The binder covers a patch on the bacterial transcription elongation factor GreAB made of short strands, neighboring loops and the end of the chain. The patch mixes acidic side chains, nonpolar ones and exposed backbone. All structures and binding effects here are computed predictions, and none has been measured.

Target sequence: MSRAFVKEPDGDEVADDLPERKISSHPNYVTPRGQQLLQEQLQQAEAERQRLQGKEEMSAKQALARVERDLRYLRQRVTQSILVIPPDNPSEQVCFGMWIEVQEGETIRKFQIVGVDEALNNQQLTSWVSPLAKAVLGAEVGDLVQWQKPGGGVELEILSLGYVSMN

Starting binder, 74 residues: SMSPREKRLLKRFAELIDELEESKDPGEREEIKRLATIGLKAIRRIAKGVEDPEVLAEIERELEELVKRFEKGQ

Two binder helices face the patch, the first through Arg5, Arg8, Leu9 and Arg12, the second from Glu31 to Ile46. Swaps are always in the binder, and residues numbered above 74 are the target's.

## Mutant 1

Change: arginine 5 to tyrosine, glutamate 19 to leucine and isoleucine 32 to valine. Predicted verdict: destabilizing for binding. Arg5 normally hydrogen-bonds to the Gly142 backbone and lies against Leu144 and Glu157, while Ile32 touches Met166. The mutant has no reliable placement, so the cause is unclear.

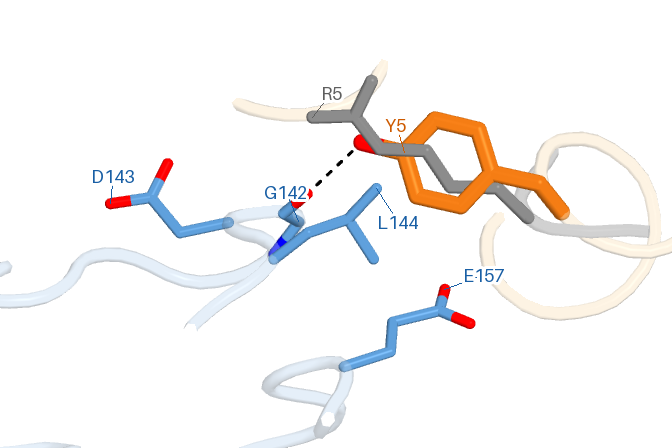
Arginine 5 to tyrosine near Gly142, Leu144 and Glu157, with the old side chain gray, the new orange and the target blue. The close-ups each come from a single predicted structure, whose polar contacts are dashed; a bond that most other predictions lack is treated as absent in the text.

## Mutant 2

As a result of lysine 7 to glutamine, glutamate 31 to phenylalanine and leucine 35 to methionine, predicted affinity drops sharply. Lys7 has no lasting contact, but Glu31 and Leu35 both meet Met166, making those swaps likelier suspects. No dependable complex emerges.

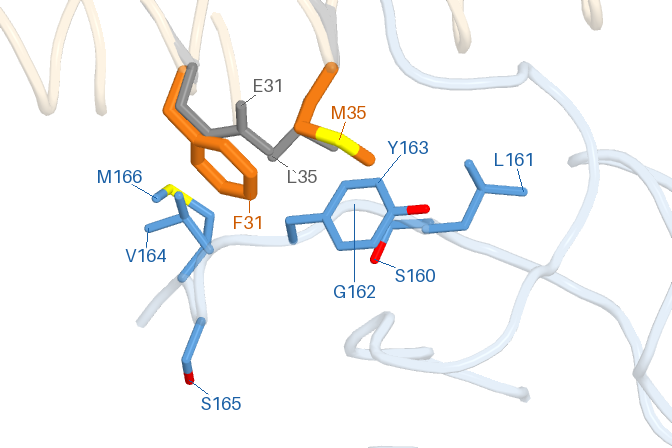
Glutamate 31 to phenylalanine and leucine 35 to methionine, overlaid on the earlier pose near Val164 and Met166.

## Mutant 3

Given arginine 8 to proline, the mutant is expected to fall short of the running best. Arg8 touches Gln103 and forms a salt bridge with Glu157. Proline lacks the charge and strains helices, which may explain why the docking becomes uncertain.

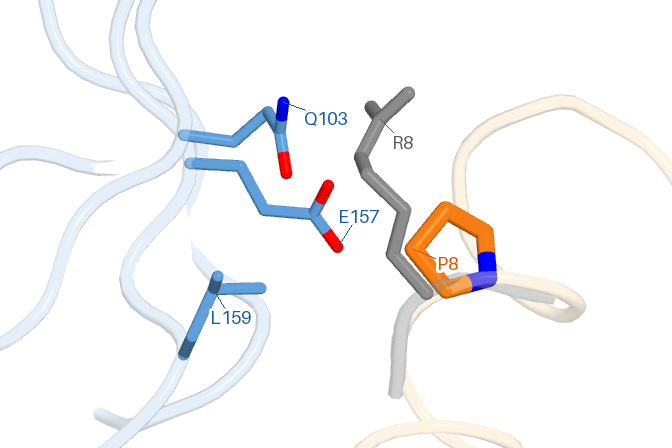
Arginine 8 to proline, overlaid on the earlier pose near Gln103 and Glu157.

## Mutant 4

What arginine 5 to proline, arginine 12 to histidine and glutamate 31 to aspartate produce is much weaker predicted binding. The placement is unresolved. Two positive charges leave an acidic surface, including Arg12's partnership with Glu101, and the side chain facing Val164 shortens. Any of these could contribute.

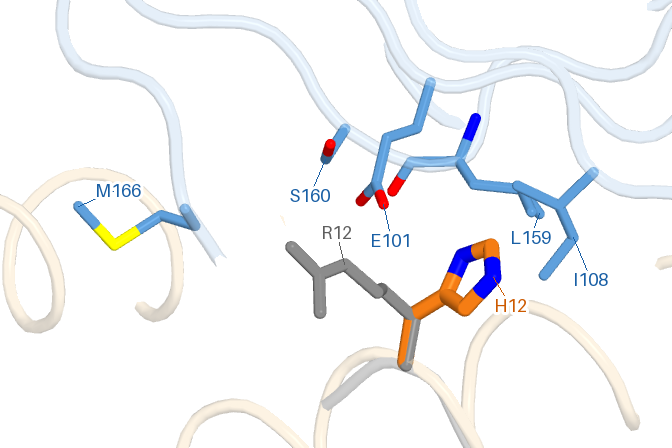
Arginine 12 to histidine, overlaid on the earlier pose near Glu101 and Leu159.

## Mutant 5

My read on leucine 9 to phenylalanine, isoleucine 32 to glutamate and arginine 34 to lysine: probably a large loss in predicted affinity. The original residues rest on Gly142, Met166 and Pro90, respectively. Bulk against glycine or charge against methionine could be costly, but there is no trustworthy pose to check.

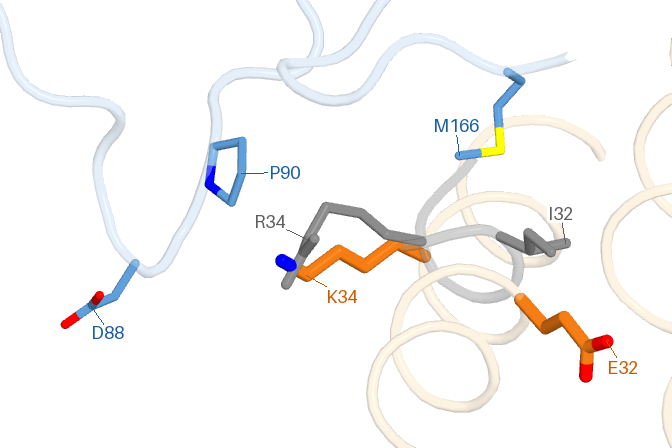
Arginine 34 to lysine and isoleucine 32 to glutamate, overlaid on the earlier pose near Pro90 and Met166.

## Mutant 6

Model output for isoleucine 38 to leucine: greatly improved binding. Leu38 keeps the contacts with Glu92 and Val141 and adds Leu161. Leucine branches farther from the backbone and suits helices better, so it plausibly fills this largely nonpolar spot more comfortably. This mutant becomes the running best.

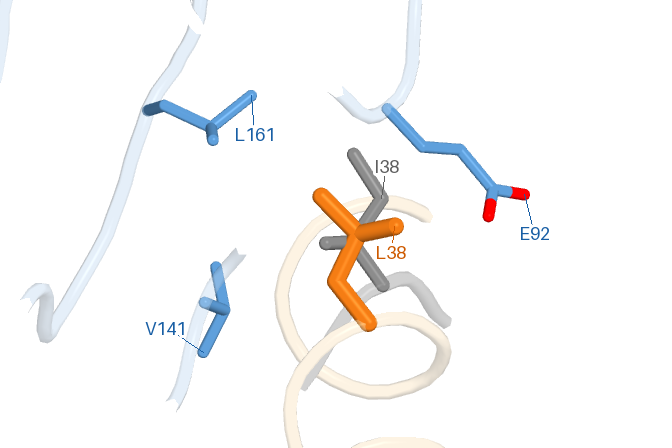
Isoleucine 38 to leucine beside Glu92, Val141 and Leu161.

## Mutant 7

Change: glutamate 28 to lysine and glutamate 31 to arginine. Predicted verdict: strongly destabilizing for binding. Glu28 only grazes Met166, whereas Glu31 sits against it and Val164. With both charges reversed, no convincing pose remains, suggesting that positive charge is not welcome everywhere on this target.

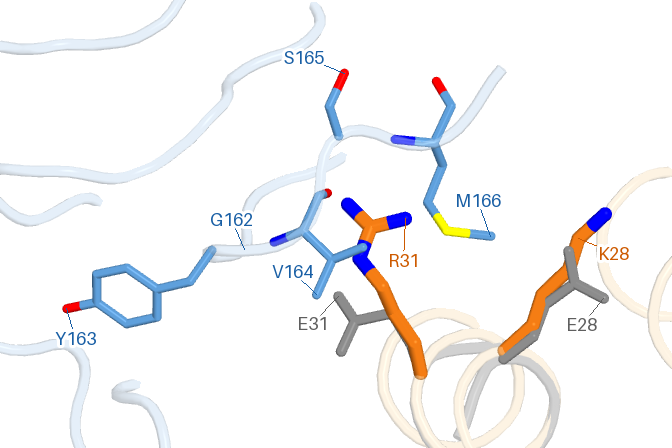
Glutamate 31 to arginine and glutamate 28 to lysine, overlaid on the earlier pose near Val164 and Met166.

## Mutant 8

With leucine 9 to tyrosine, glutamate 31 to glycine and alanine 42 to lysine, computed affinity falls steeply. The docking is uncertain. Larger side chains may crowd Gly142 and Val141, where Leu9 and Ala42 sit, and glycine leaves nothing to reach Val164.

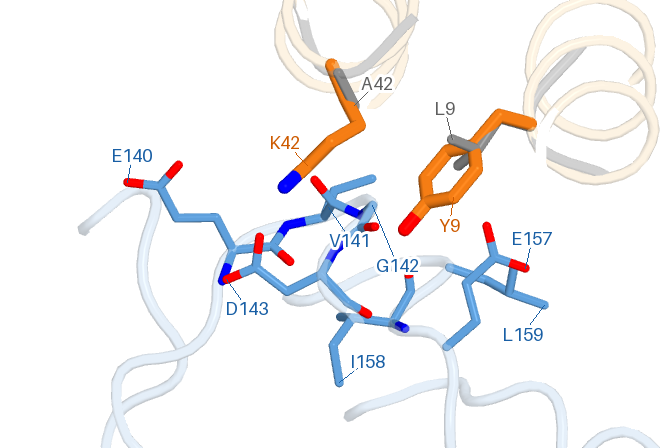
Leucine 9 to tyrosine and alanine 42 to lysine, overlaid on the earlier pose near Val141 and Gly142.

## Mutant 9

Given arginine 34 to tyrosine, the mutant is expected to bind far less well than the running best. Tyrosine still touches Pro90, but trades a hydrogen bond to the Leu161 backbone for one to the Ser91 backbone. Glu31 also loses Met166. In this setting, the new bond apparently fails to repay those losses.

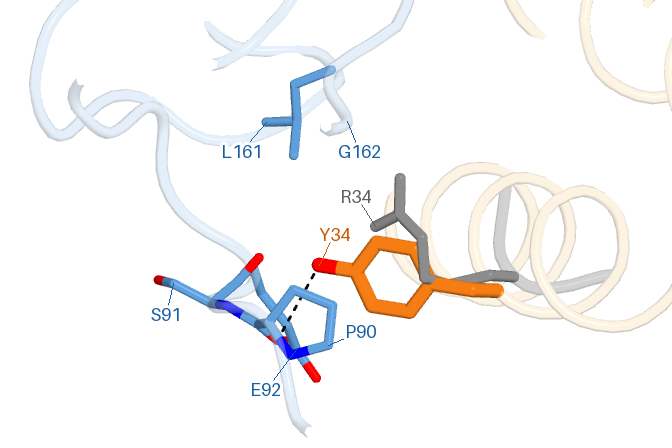
Arginine 34 to tyrosine beside Pro90, Ser91 and Leu161.

## Mutant 10

What arginine 8 to aspartate produces is much weaker modelled binding. A negative charge replaces Glu157's salt-bridge partner, and no reliable pose is found. Losing the bridge probably hurts, as with proline, and repulsion may add to the cost.

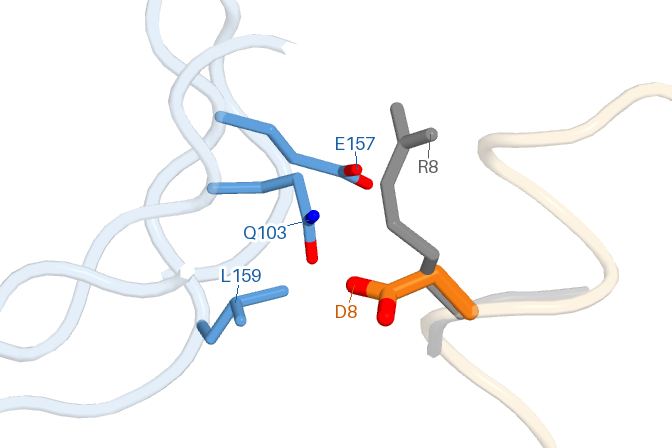
Arginine 8 to aspartate, overlaid on the earlier pose near Gln103 and Glu157.

## Mutant 11

My read on leucine 35 to lysine and isoleucine 46 to glutamine: probably a gain in predicted affinity. Leu35 only brushes the target, while Lys35 lies along Leu161 and Met166 and hydrogen-bonds to the Val164 backbone. Lysine suits such a spot, with a nonpolar stem and a donor at its tip. Gln46 stays marginal. Elsewhere, Leu9 and Arg12 gain Leu159, and Arg45 loses a salt bridge to Asp143. Both swaps enter the running best, their shares of the gain unknown.

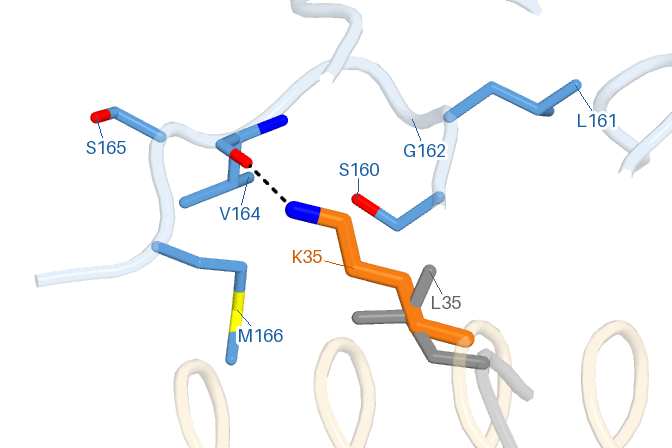
Leucine 35 to lysine beside Leu161, Val164 and Met166.

## Mutant 12

Model output for lysine 41 to aspartate: severely impaired binding. The salt bridge with Glu92 disappears, Asp41 finds no stable partner, and the binder adopts a different pose. That charge pair likely helps position the second helix.

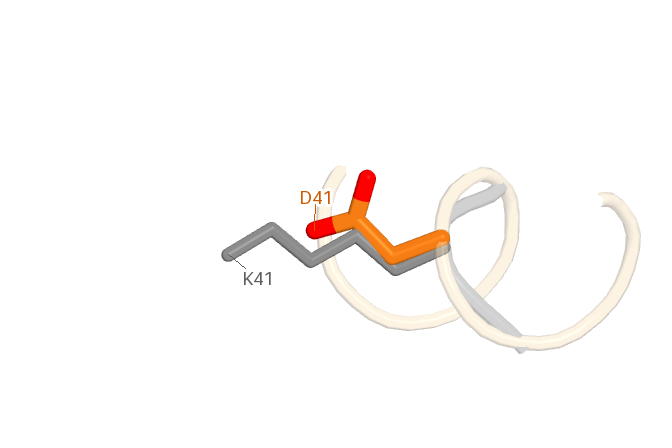
Lysine 41 to aspartate, with the old binder overlaid on the new pose and no target residue near enough to draw.

## Mutant 13

Change: glutamate 28 to aspartate, isoleucine 32 to leucine and arginine 34 to tyrosine. Predicted verdict: stabilizing for binding. Asp28 gains a contact with Met166, and Leu32 keeps one. Tyr34 touches Pro90, bonds to the Ser91 backbone and now also rests on Leu161.

Tyrosine was costly in mutant 9, but here the running best already lacks Arg34's bond to Leu161, so there may be less to lose. The companion swaps could also carry the gain. All three join the running best.

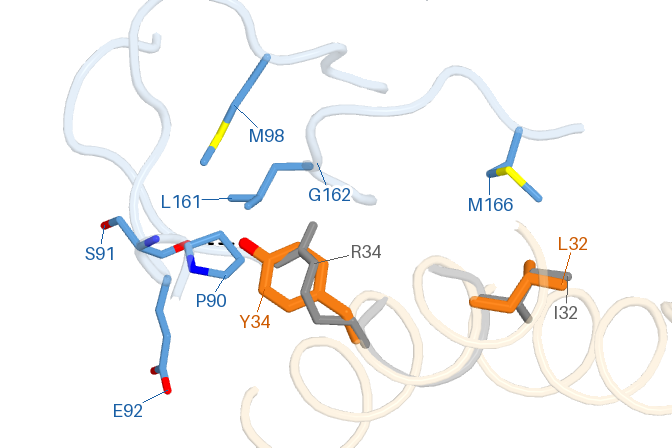
Arginine 34 to tyrosine and isoleucine 32 to leucine near Pro90, Ser91, Leu161 and Met166.

## Mutant 14

As a result of glutamate 19 to leucine, tyrosine 34 to phenylalanine and leucine 38 to phenylalanine, predicted affinity decreases. Leu19 loosens the contact with Asn167. Phe34, lacking a hydroxyl, loses the Ser91 bond and also leaves Leu161, while Phe38 gives up Val141. New contacts with Asn89 and Ser91 seem insufficient compensation.

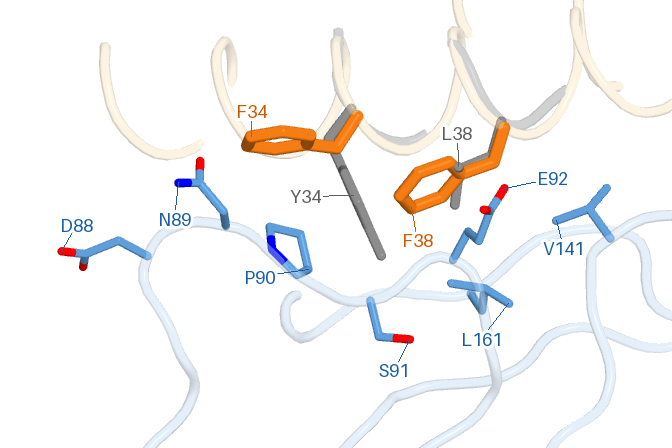
Leucine 38 to phenylalanine and tyrosine 34 to phenylalanine near Pro90, Ser91, Val141 and Leu161.

## Mutant 15

Given arginine 8 to proline and glycine 39 to alanine, the mutant is expected to trail the running best. Pro8 keeps Gln103 but not the Glu157 bridge, and Arg5 loses both Glu157 and Gly142, although Gln46 gains a hydrogen bond to Glu157. Position 39 skims Val141 either way. Proline is the likelier cause, given mutant 3.

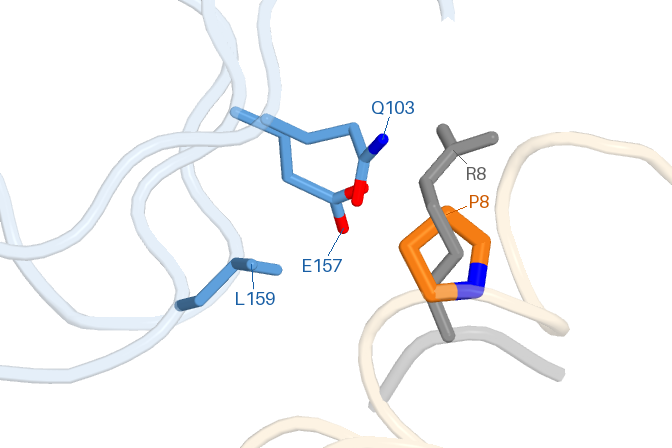
Arginine 8 to proline beside Gln103, Glu157 and Leu159.

## Mutant 16

What arginine 12 to glutamine and glutamate 31 to tyrosine produce is far weaker predicted binding, with no settled pose. Glutamine cannot replace the salt bridge to Glu101. Glu31 by now hydrogen-bonds to the backbone of Tyr163 and Val164, an arrangement tyrosine is unlikely to reproduce.

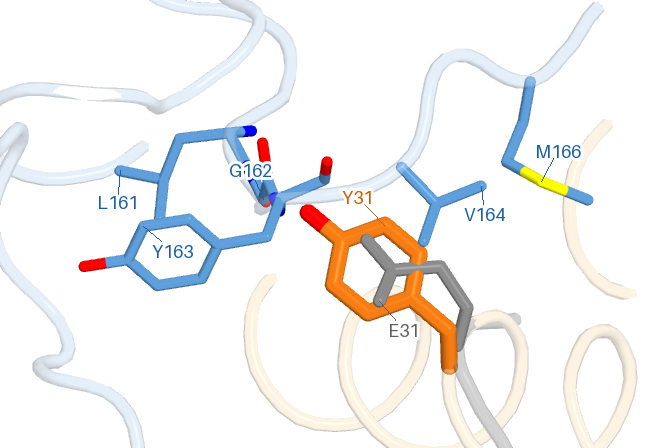
Glutamate 31 to tyrosine, overlaid on the earlier pose near Tyr163, Val164 and Met166.

## Mutant 17

My read on alanine 36 to glycine: probably a large loss in predicted affinity. Neither residue has a lasting target contact, yet Lys35 loses its bond to Val164 and Arg12 its packing against Glu101. Glycine may loosen the helix that presents Lys35.

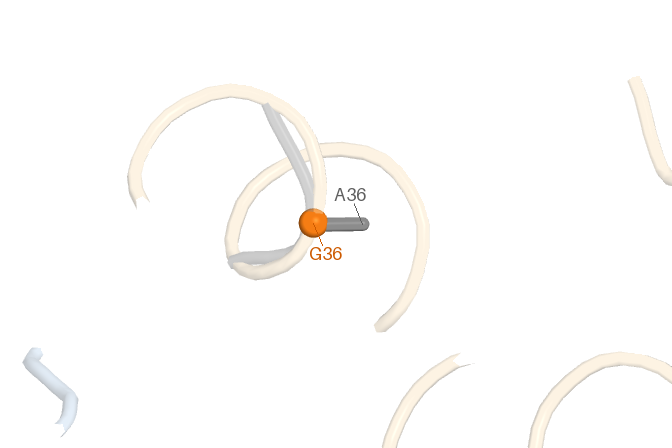
Alanine 36 to glycine, with no target residue near enough to draw.

## Mutant 18

Model output for arginine 5 to aspartate and lysine 41 to glutamate: heavily impaired binding. The salt bridges to Glu157 and Glu92 give way to like charges. Repulsion on both helices plausibly explains why no credible complex forms.

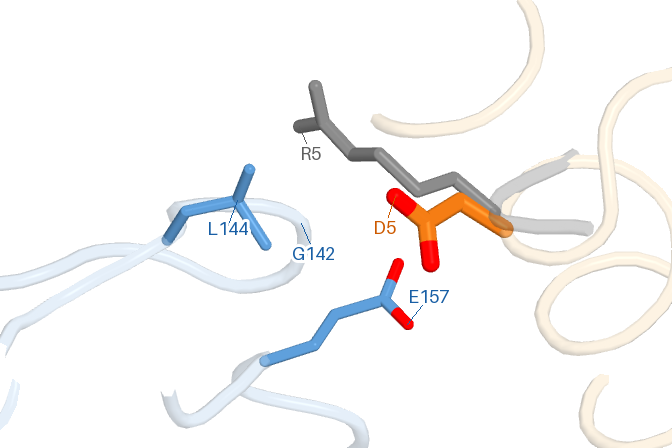
Arginine 5 to aspartate, overlaid on the earlier pose near Gly142, Leu144 and Glu157.

## What the target favors

The best design overall is mutant 13, carrying Asp28, Leu32, Tyr34, Lys35, Leu38 and Gln46. It has a confidently modelled interface and is predicted to bind far better than the start.

Final binder: SMSPREKRLLKRFAELIDELEESKDPGDREELKYKATLGLKAIRRQAKGVEDPEVLAEIERELEELVKRFEKGQ

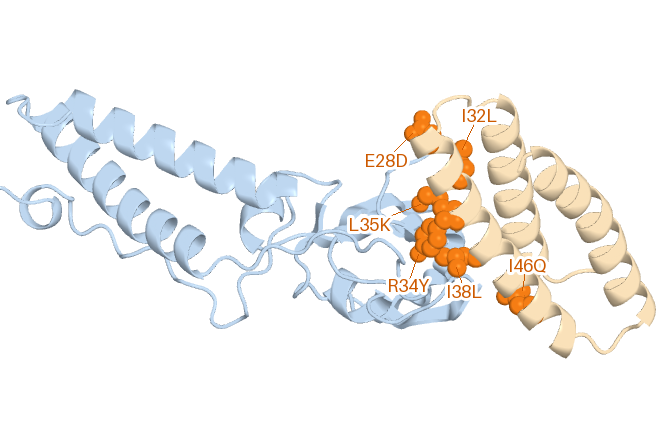
The final complex, with the target pale blue, the binder pale orange and side chains that differ from the start as orange spheres.

The predictions favor long, positive side chains facing the target's glutamates: Arg5 and Arg8 at Glu157, Arg12 at Glu101, Lys41 at Glu92 and Arg45, never varied, at Glu140. Between them they favor moderate nonpolar packing, above all Leu38 against Val141 and Leu161, along with Leu9, Leu32 and the small Ala42.

Exposed target backbone is met by Glu31, Lys35 and Tyr34, though tyrosine's value depends on its surroundings. Every mutant replacing Glu31 does much worse, always with other swaps present.

The predictions argue against acids at binder positions 8 and 41, proline at 8 and glycine at 36, and, less certainly, against replacing Arg5 or Arg12 or putting aromatic rings at 9 and 38.